User: The target is a DUF3140 domain-containing protein from Streptomycetaceae.

Target sequence: MTDTPDGISVLELDALWEEFHQVVNMTSMELGAWLGALPDGTDTGEGERVLAILHKRRADLTGEDISTMYAVVDQVEADPDGTDPDIRRGELMALGHDPTKTA

Starting minibinder: SKLLKDMTKKEQQEMIDKLIEAWMEFLHLHTKGEKMAANGEGTKSDIEKVFRRGAIAKKFFNLLAREAAVPPKLLEAIIKTANERFAAKEAIQ

Here is the predicted structure of the unmutated complex.
Amino acid sequence: MTDTPDGISVLELDALWEEFHQVVNMTSMELGAWLGALPDGTDTGEGERVLAILHKRRADLTGEDISTMYAVVDQVEADPDGTDPDIRRGELMALGHDPTKTA
Amino acid sequence: SKLLKDMTKKEQQEMIDKLIEAWMEFLHLHTKGEKMAANGEGTKSDIEKVFRRGAIAKKFFNLLAREAAVPPKLLEAIIKTANERFAAKEAIQ
């Protein structure tokens, strides 16, 4: 019982799940609304994958889900050079992170 | 979240074990990333992913310790124990 079905340890999955939910601070309803309001043609694929993960139990996560969660955490932690703060906020919200909500 | 002082003895031991495990996971992944970089193994992206996994484990350690208000002296002992166990594990590989 020390490993998950996808080869990630129970501890690592616990740590990732906790970090993901701290990073993704928008509800699935809020994220869905944001993605639906974006201009036609916008690539919302990553946000849609986040939405799918938010509806899953930890036991149902796939290796692809785990990769998505790591990618989202990495993108939120990134410090992109020169990006307009309002544009950056919109990009983060497309991943489920609203920086104005963080305490 | 529940403070360490308010936990049962069993809960306290489980928290201490989880903290040790989290720190050891951080050490494992950080060392793995360093070895990959030194040996030219993997892409830059592969190595960054390994370090990211380690950073997440370290953040989890810090979160657990902060939320439970683990006393600094105990936290130092936990880290020391984790370091010693990790070093012993590396020595027998």

Model: All structures and effects on binding described here are computational predictions, not measurements.

User: What happens if we mutate binder Phe60 to Ser?

Model: Phe60, in helix 2, rests against the target's Leu11, Asp14, Ala15 and Glu18. The mutation is expected to reduce affinity sharply. The variant has no reliably modelled binding position, probably because a small, polar serine cannot cover the surface that the ring covers.

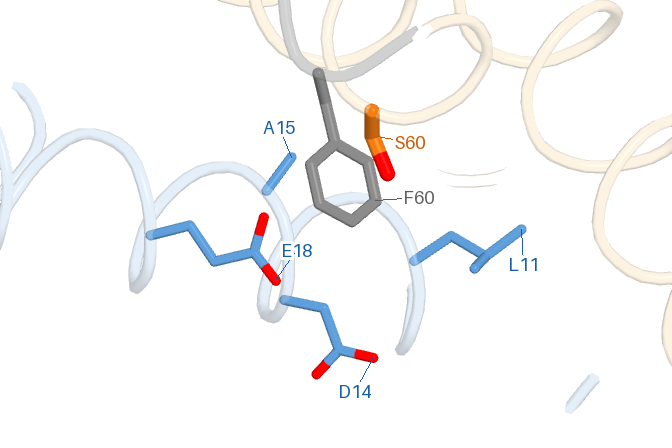
Phe60 to Ser, with the old side chain in gray, the new one in orange, and target Leu11, Asp14, Ala15 and Glu18 in blue. Dashes in these pictures mark polar contacts in a single prediction; the discussion ignores those that don't recur across predictions.

User: And Phe60 to Val, at that same patch?

Model: This variant is predicted to bind far more weakly, and its placement on the target is again uncertain. Valine is hydrophobic but short, which suggests that the site needs size as well as nonpolar character. Phe60 stays.

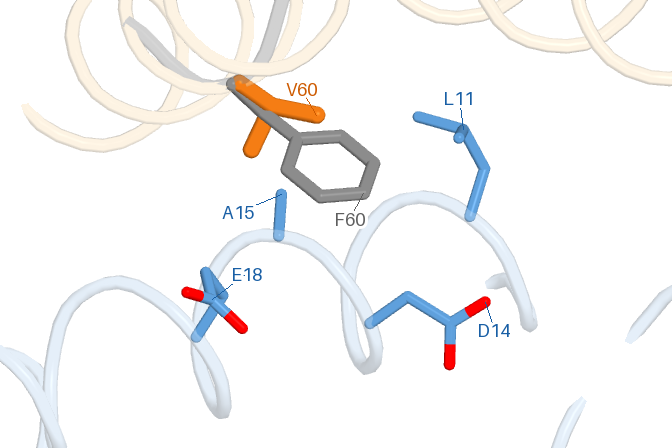
Phe60 to Val, overlaid on the working design's pose, with target Leu11, Asp14, Ala15 and Glu18.

User: What about Glu25 to Leu, in binder helix 1?

Model: Glu25 touches target Leu11 and lies near the negative charge of target Glu12. Predicted binding is greatly improved, and this becomes the working design. Leu25 packs against both residues, while binder Ala22 loses its packing with Leu11. The likely benefit is twofold: charge repulsion disappears, and Leu11 gains a hydrophobic partner.

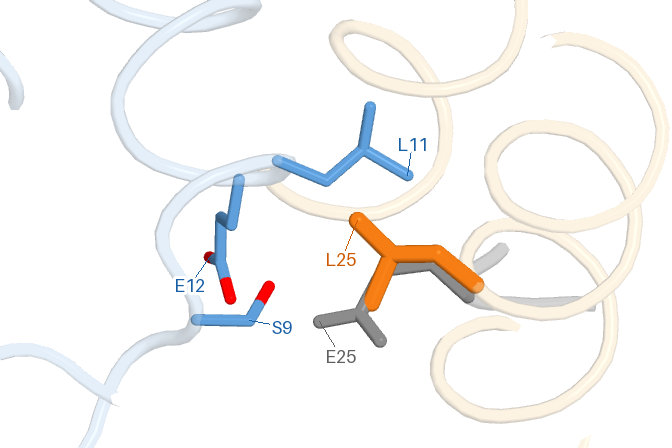
Glu25 to Leu, beside target Ser9, Leu11 and Glu12.

User: How does binder Glu67 to Gln compare with that?

Model: Glu67, in helix 2, has no persistent contact with the target. Predicted binding is essentially unchanged. Glutamine makes no lasting contact either, so the charge here seems to matter little. The working design keeps Glu67.

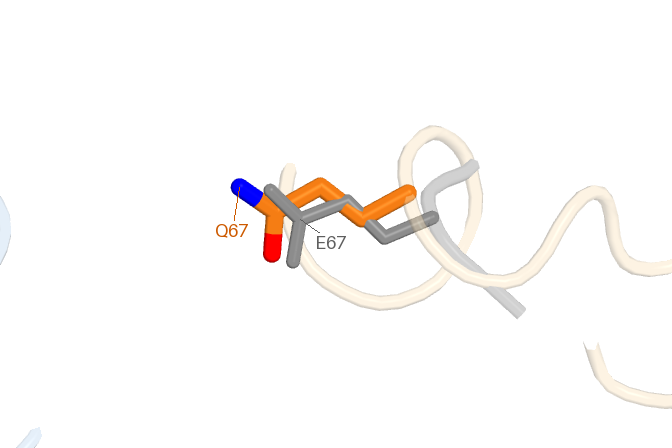
Glu67 to Gln, with no target residue near enough to show.

User: What does binder Arg52 to His do?

Model: From helix 2, Arg52 forms a salt bridge with target Asp74 and leans on Glu77. The variant scores about level with the working design and is not kept. His52 contacts target Val73 and Asp74 and hydrogen-bonds to Glu77. Binder Lys59 also gains a salt bridge to Glu77 but stops packing against target Glu19. These exchanges may roughly cancel.

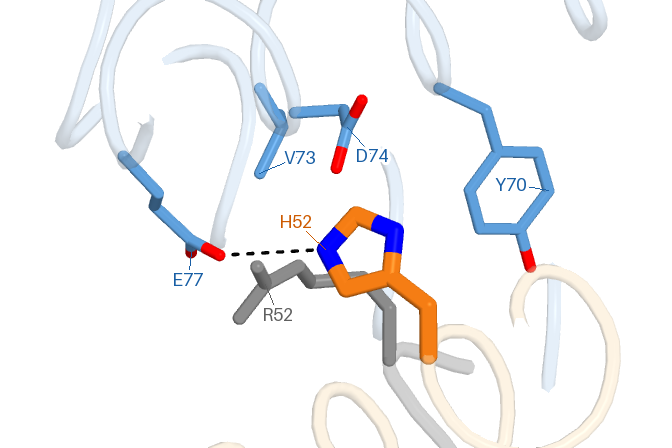
Arg52 to His, with target Tyr70, Val73, Asp74 and Glu77.

User: Suppose we mutate binder Phe60 to His.

Model: This replaces the ring covering target Leu11, Asp14, Ala15 and Glu18. The mutation is predicted to destabilize the complex severely. His60 touches Asp14 and Ala15 and hydrogen-bonds to Glu18, but misses Leu11. Together with serine and valine, this smaller, more polar ring suggests that the position needs both bulk and hydrophobicity.

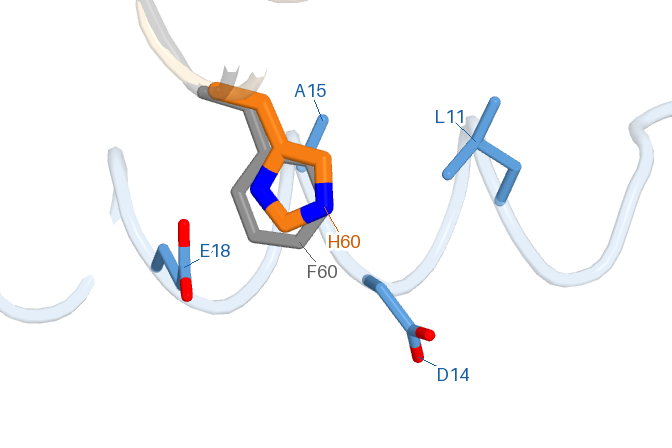
Phe60 to His, facing target Leu11, Asp14, Ala15 and Glu18.

User: What about Leu29 to Tyr, in binder helix 1?

Model: Leu29 only grazes target Glu12. The mutation is expected to enhance affinity, and it joins Leu25 in the working design. Tyr29 lies against Glu12 and hydrogen-bonds to it, so its longer reach and hydroxyl probably account for the gain. Elsewhere, binder Lys49 picks up target Asp74, and binder Arg52 picks up target Val73. Binder Arg53 loses its salt bridge to Glu12, and binder Ile56 loses contact with target Leu16.

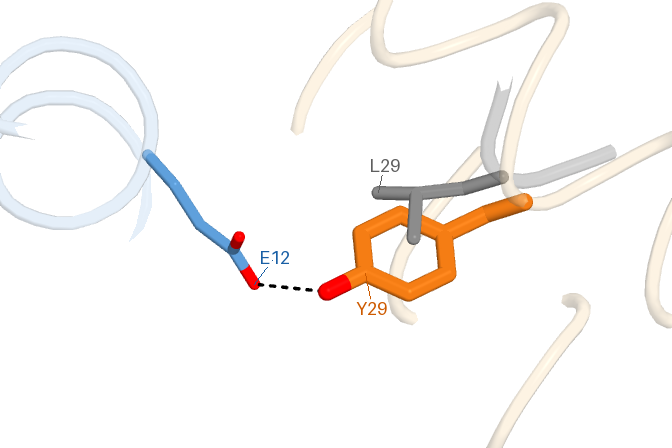
Leu29 to Tyr, next to target Glu12.

User: And Ala22 to Leu, on the same helix?

Model: Ala22 now just brushes target Leu11. Predicted binding is about the same, so alanine stays. Leu22 does pack against Leu11, but binder Phe60 loses its own contact there, apparently trading one hydrophobic contact for another.

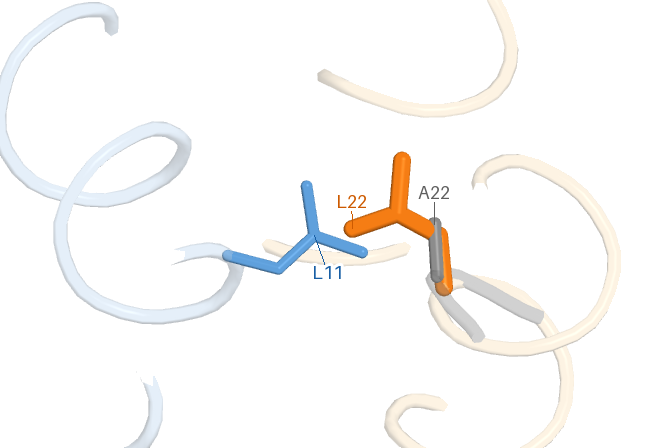
Ala22 to Leu, near target Leu11.

User: How does binder Arg52 to His fare with Tyr29 present?

Model: Here Arg52 lies against target Val73, Asp74 and Glu77, with a salt bridge to Asp74. Predicted binding is again effectively unchanged. His52 packs with Val73 and Glu77 and hydrogen-bonds to Asp74, which may make up for the missing salt bridge. Arg52 is retained.

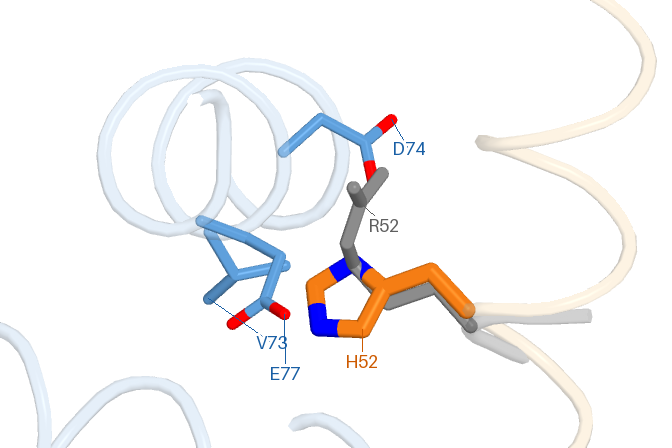
Arg52 to His, with target Val73, Asp74 and Glu77.

User: What if we mutate binder Leu25 to His?

Model: Leu25 sits against target Leu11 and Glu12. The variant is predicted to bind more weakly, so leucine stays. His25 keeps both contacts and adds a hydrogen bond to target Ser9, so the contacts alone do not explain the drop. Since glutamate also scores below leucine here, a nonpolar neighbor probably suits Leu11 best.

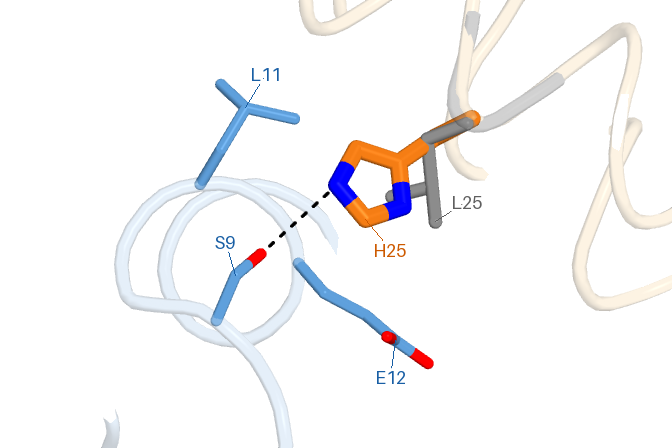
Leu25 to His, beside target Ser9, Leu11 and Glu12.

User: What comes of Glu76 to Lys, in binder helix 3?

Model: Glu76 does not consistently touch the target. The variant scores on a par with the working design and is set aside. Although the target site is acidic, Lys76 forms no stable contact and is presumably too distant for the charge reversal to matter.

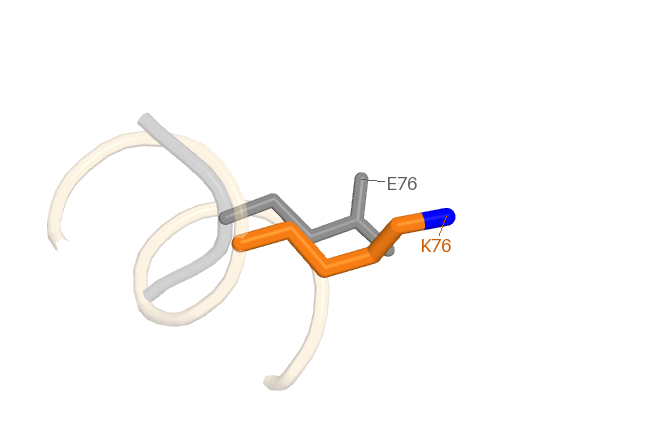
Glu76 to Lys, with no target residue close enough to draw.

User: And Lys18 to Gly, in binder helix 1?

Model: Lys18 rests on target Leu11. Expected affinity is about the same, and the mutation is not carried forward. Gly18 hardly reaches Leu11, suggesting that the lysine's contact contributes little.

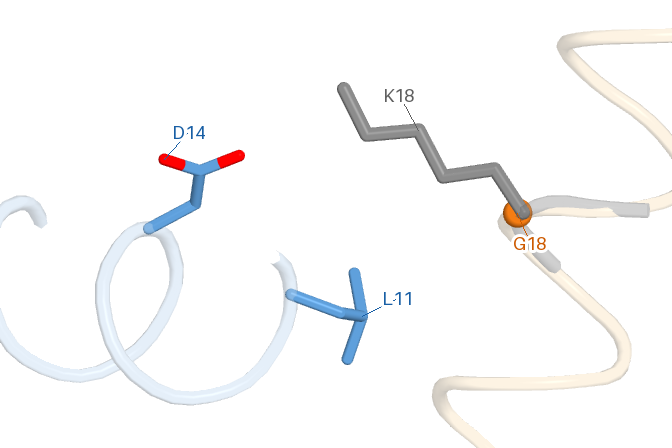
Lys18 to Gly, near target Leu11 and Asp14.

User: What about Lys18 to Arg instead?

Model: Starting from the same contact with target Leu11, predicted binding is essentially unchanged. Arg18 gives up that packing for a salt bridge with target Asp14. With lysine, glycine and arginine all scoring alike, the position appears permissive. Lys18 remains.

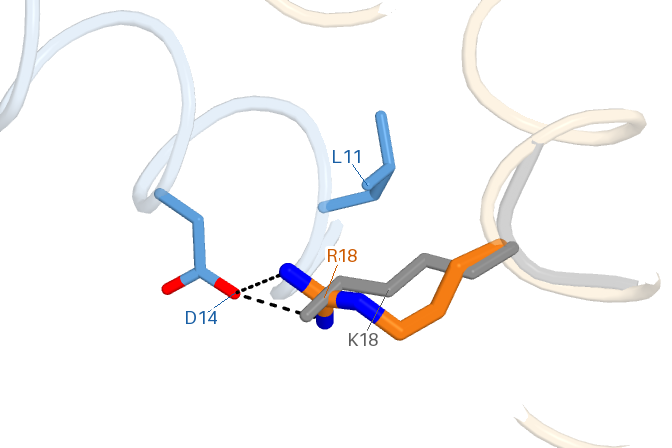
Lys18 to Arg, near target Leu11 and Asp14.

User: How does binder Glu67 to Gln do in the current working design?

Model: Glu67 still lacks a regular partner on the target, and the mutation again leaves predicted affinity about where it is. Gln67 finds no partner either, which probably explains the result. It is not adopted.

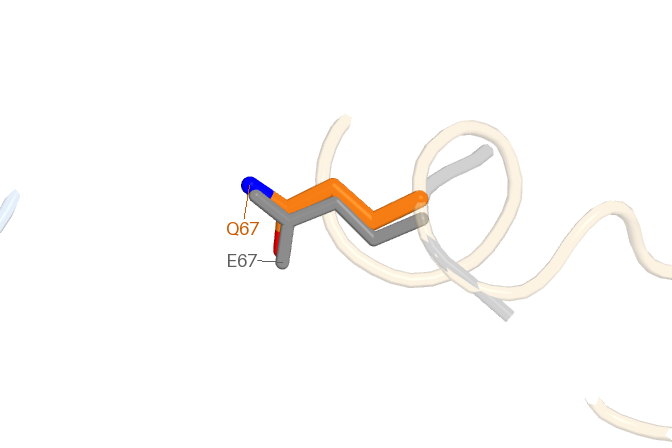
Glu67 to Gln, with no target residue within drawing range.

User: What happens with Ile56 to Tyr, in binder helix 2?

Model: Ile56 nestles among target Ala15, Glu19 and Tyr70. Predicted binding is greatly reduced, so isoleucine stays. Tyr56 contacts target Glu19, Tyr70 and Val73 and hydrogen-bonds to Asp74, but it loses Ala15, and binder Arg52 loses Val73. The ring is probably too large for the space isoleucine fills, and the new hydrogen bond does not appear to compensate.

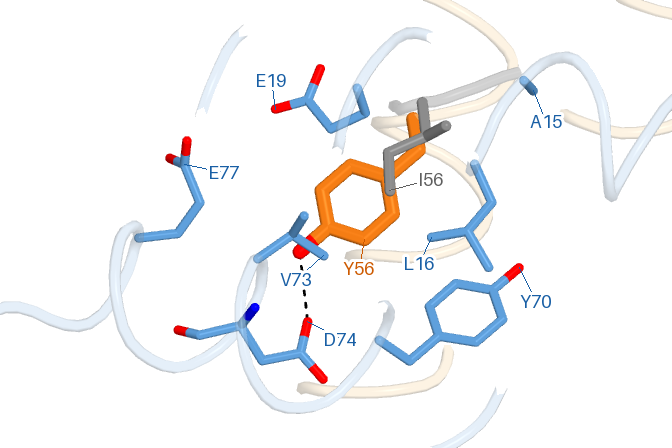
Ile56 to Tyr, among target residues including Ala15, Glu19, Tyr70, Val73 and Asp74.

User: And binder Thr43 to Ser?

Model: Thr43 lies in a loop with no sustained target contact. Predicted binding is practically unchanged, and threonine is kept. Ser43 also stays off the interface, so losing a methyl group likely matters little.

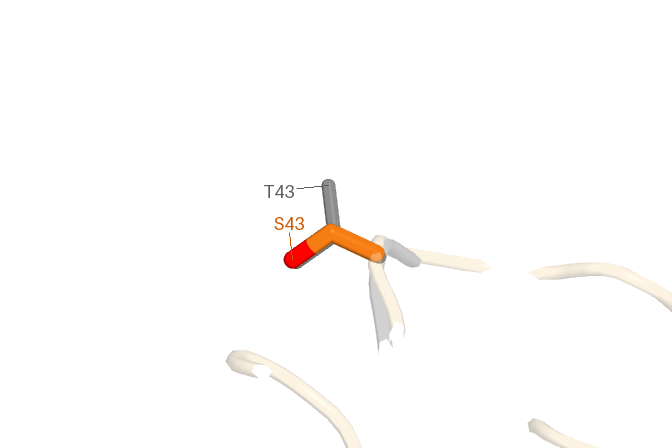
Thr43 to Ser, with no target residue nearby to show.

User: Which design comes out best overall?

Model: The one carrying Glu25 to Leu and Leu29 to Tyr, which is predicted to bind far more tightly than the start and has a confidently modelled interface.

Its sequence is: SKLLKDMTKKEQQEMIDKLIEAWMLFLHYHTKGEKMAANGEGTKSDIEKVFRRGAIAKKFFNLLAREAAVPPKLLEAIIKTANERFAAKEAIQ

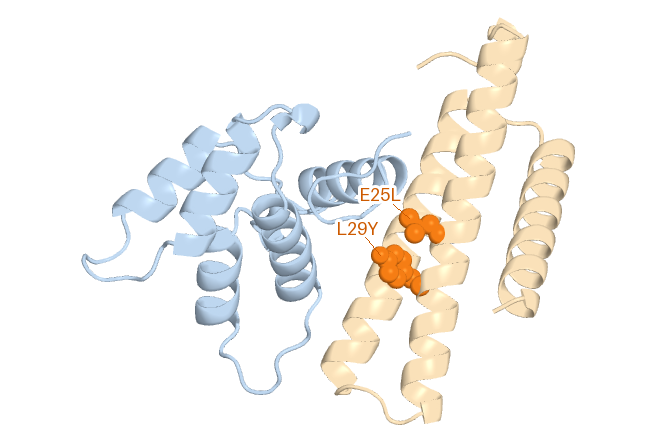
The whole final complex, with the target in pale blue, the binder in pale orange, and the mutated Leu25 and Tyr29 as orange spheres.

User: So what does this target want from a binder?

Model: The predictions favor well-fitted hydrophobic side chains around target Leu11 and Ala15. On the binder, that means a large nonpolar ring like Phe60, a compact branched residue like Ile56, and a nonpolar residue like Leu25. They also favor Tyr29, which can reach and hydrogen-bond to target Glu12.

Around these, binder Arg52 and Lys59 form salt bridges with target Asp74 and Glu19, respectively, although histidine scores about as well at 52 and Lys59 is not itself tested. Binder positions 18, 22, 43, 67 and 76 tolerate the mutations tried, without predicted gain.

The predictions argue against a negative charge at 25 beside target Glu12, a smaller or more polar residue at 60, and a bulky ring at 56. His25, His60 and Tyr56 each add a hydrogen bond yet reduce predicted binding, so at those positions hydrophobic fit appears to come first.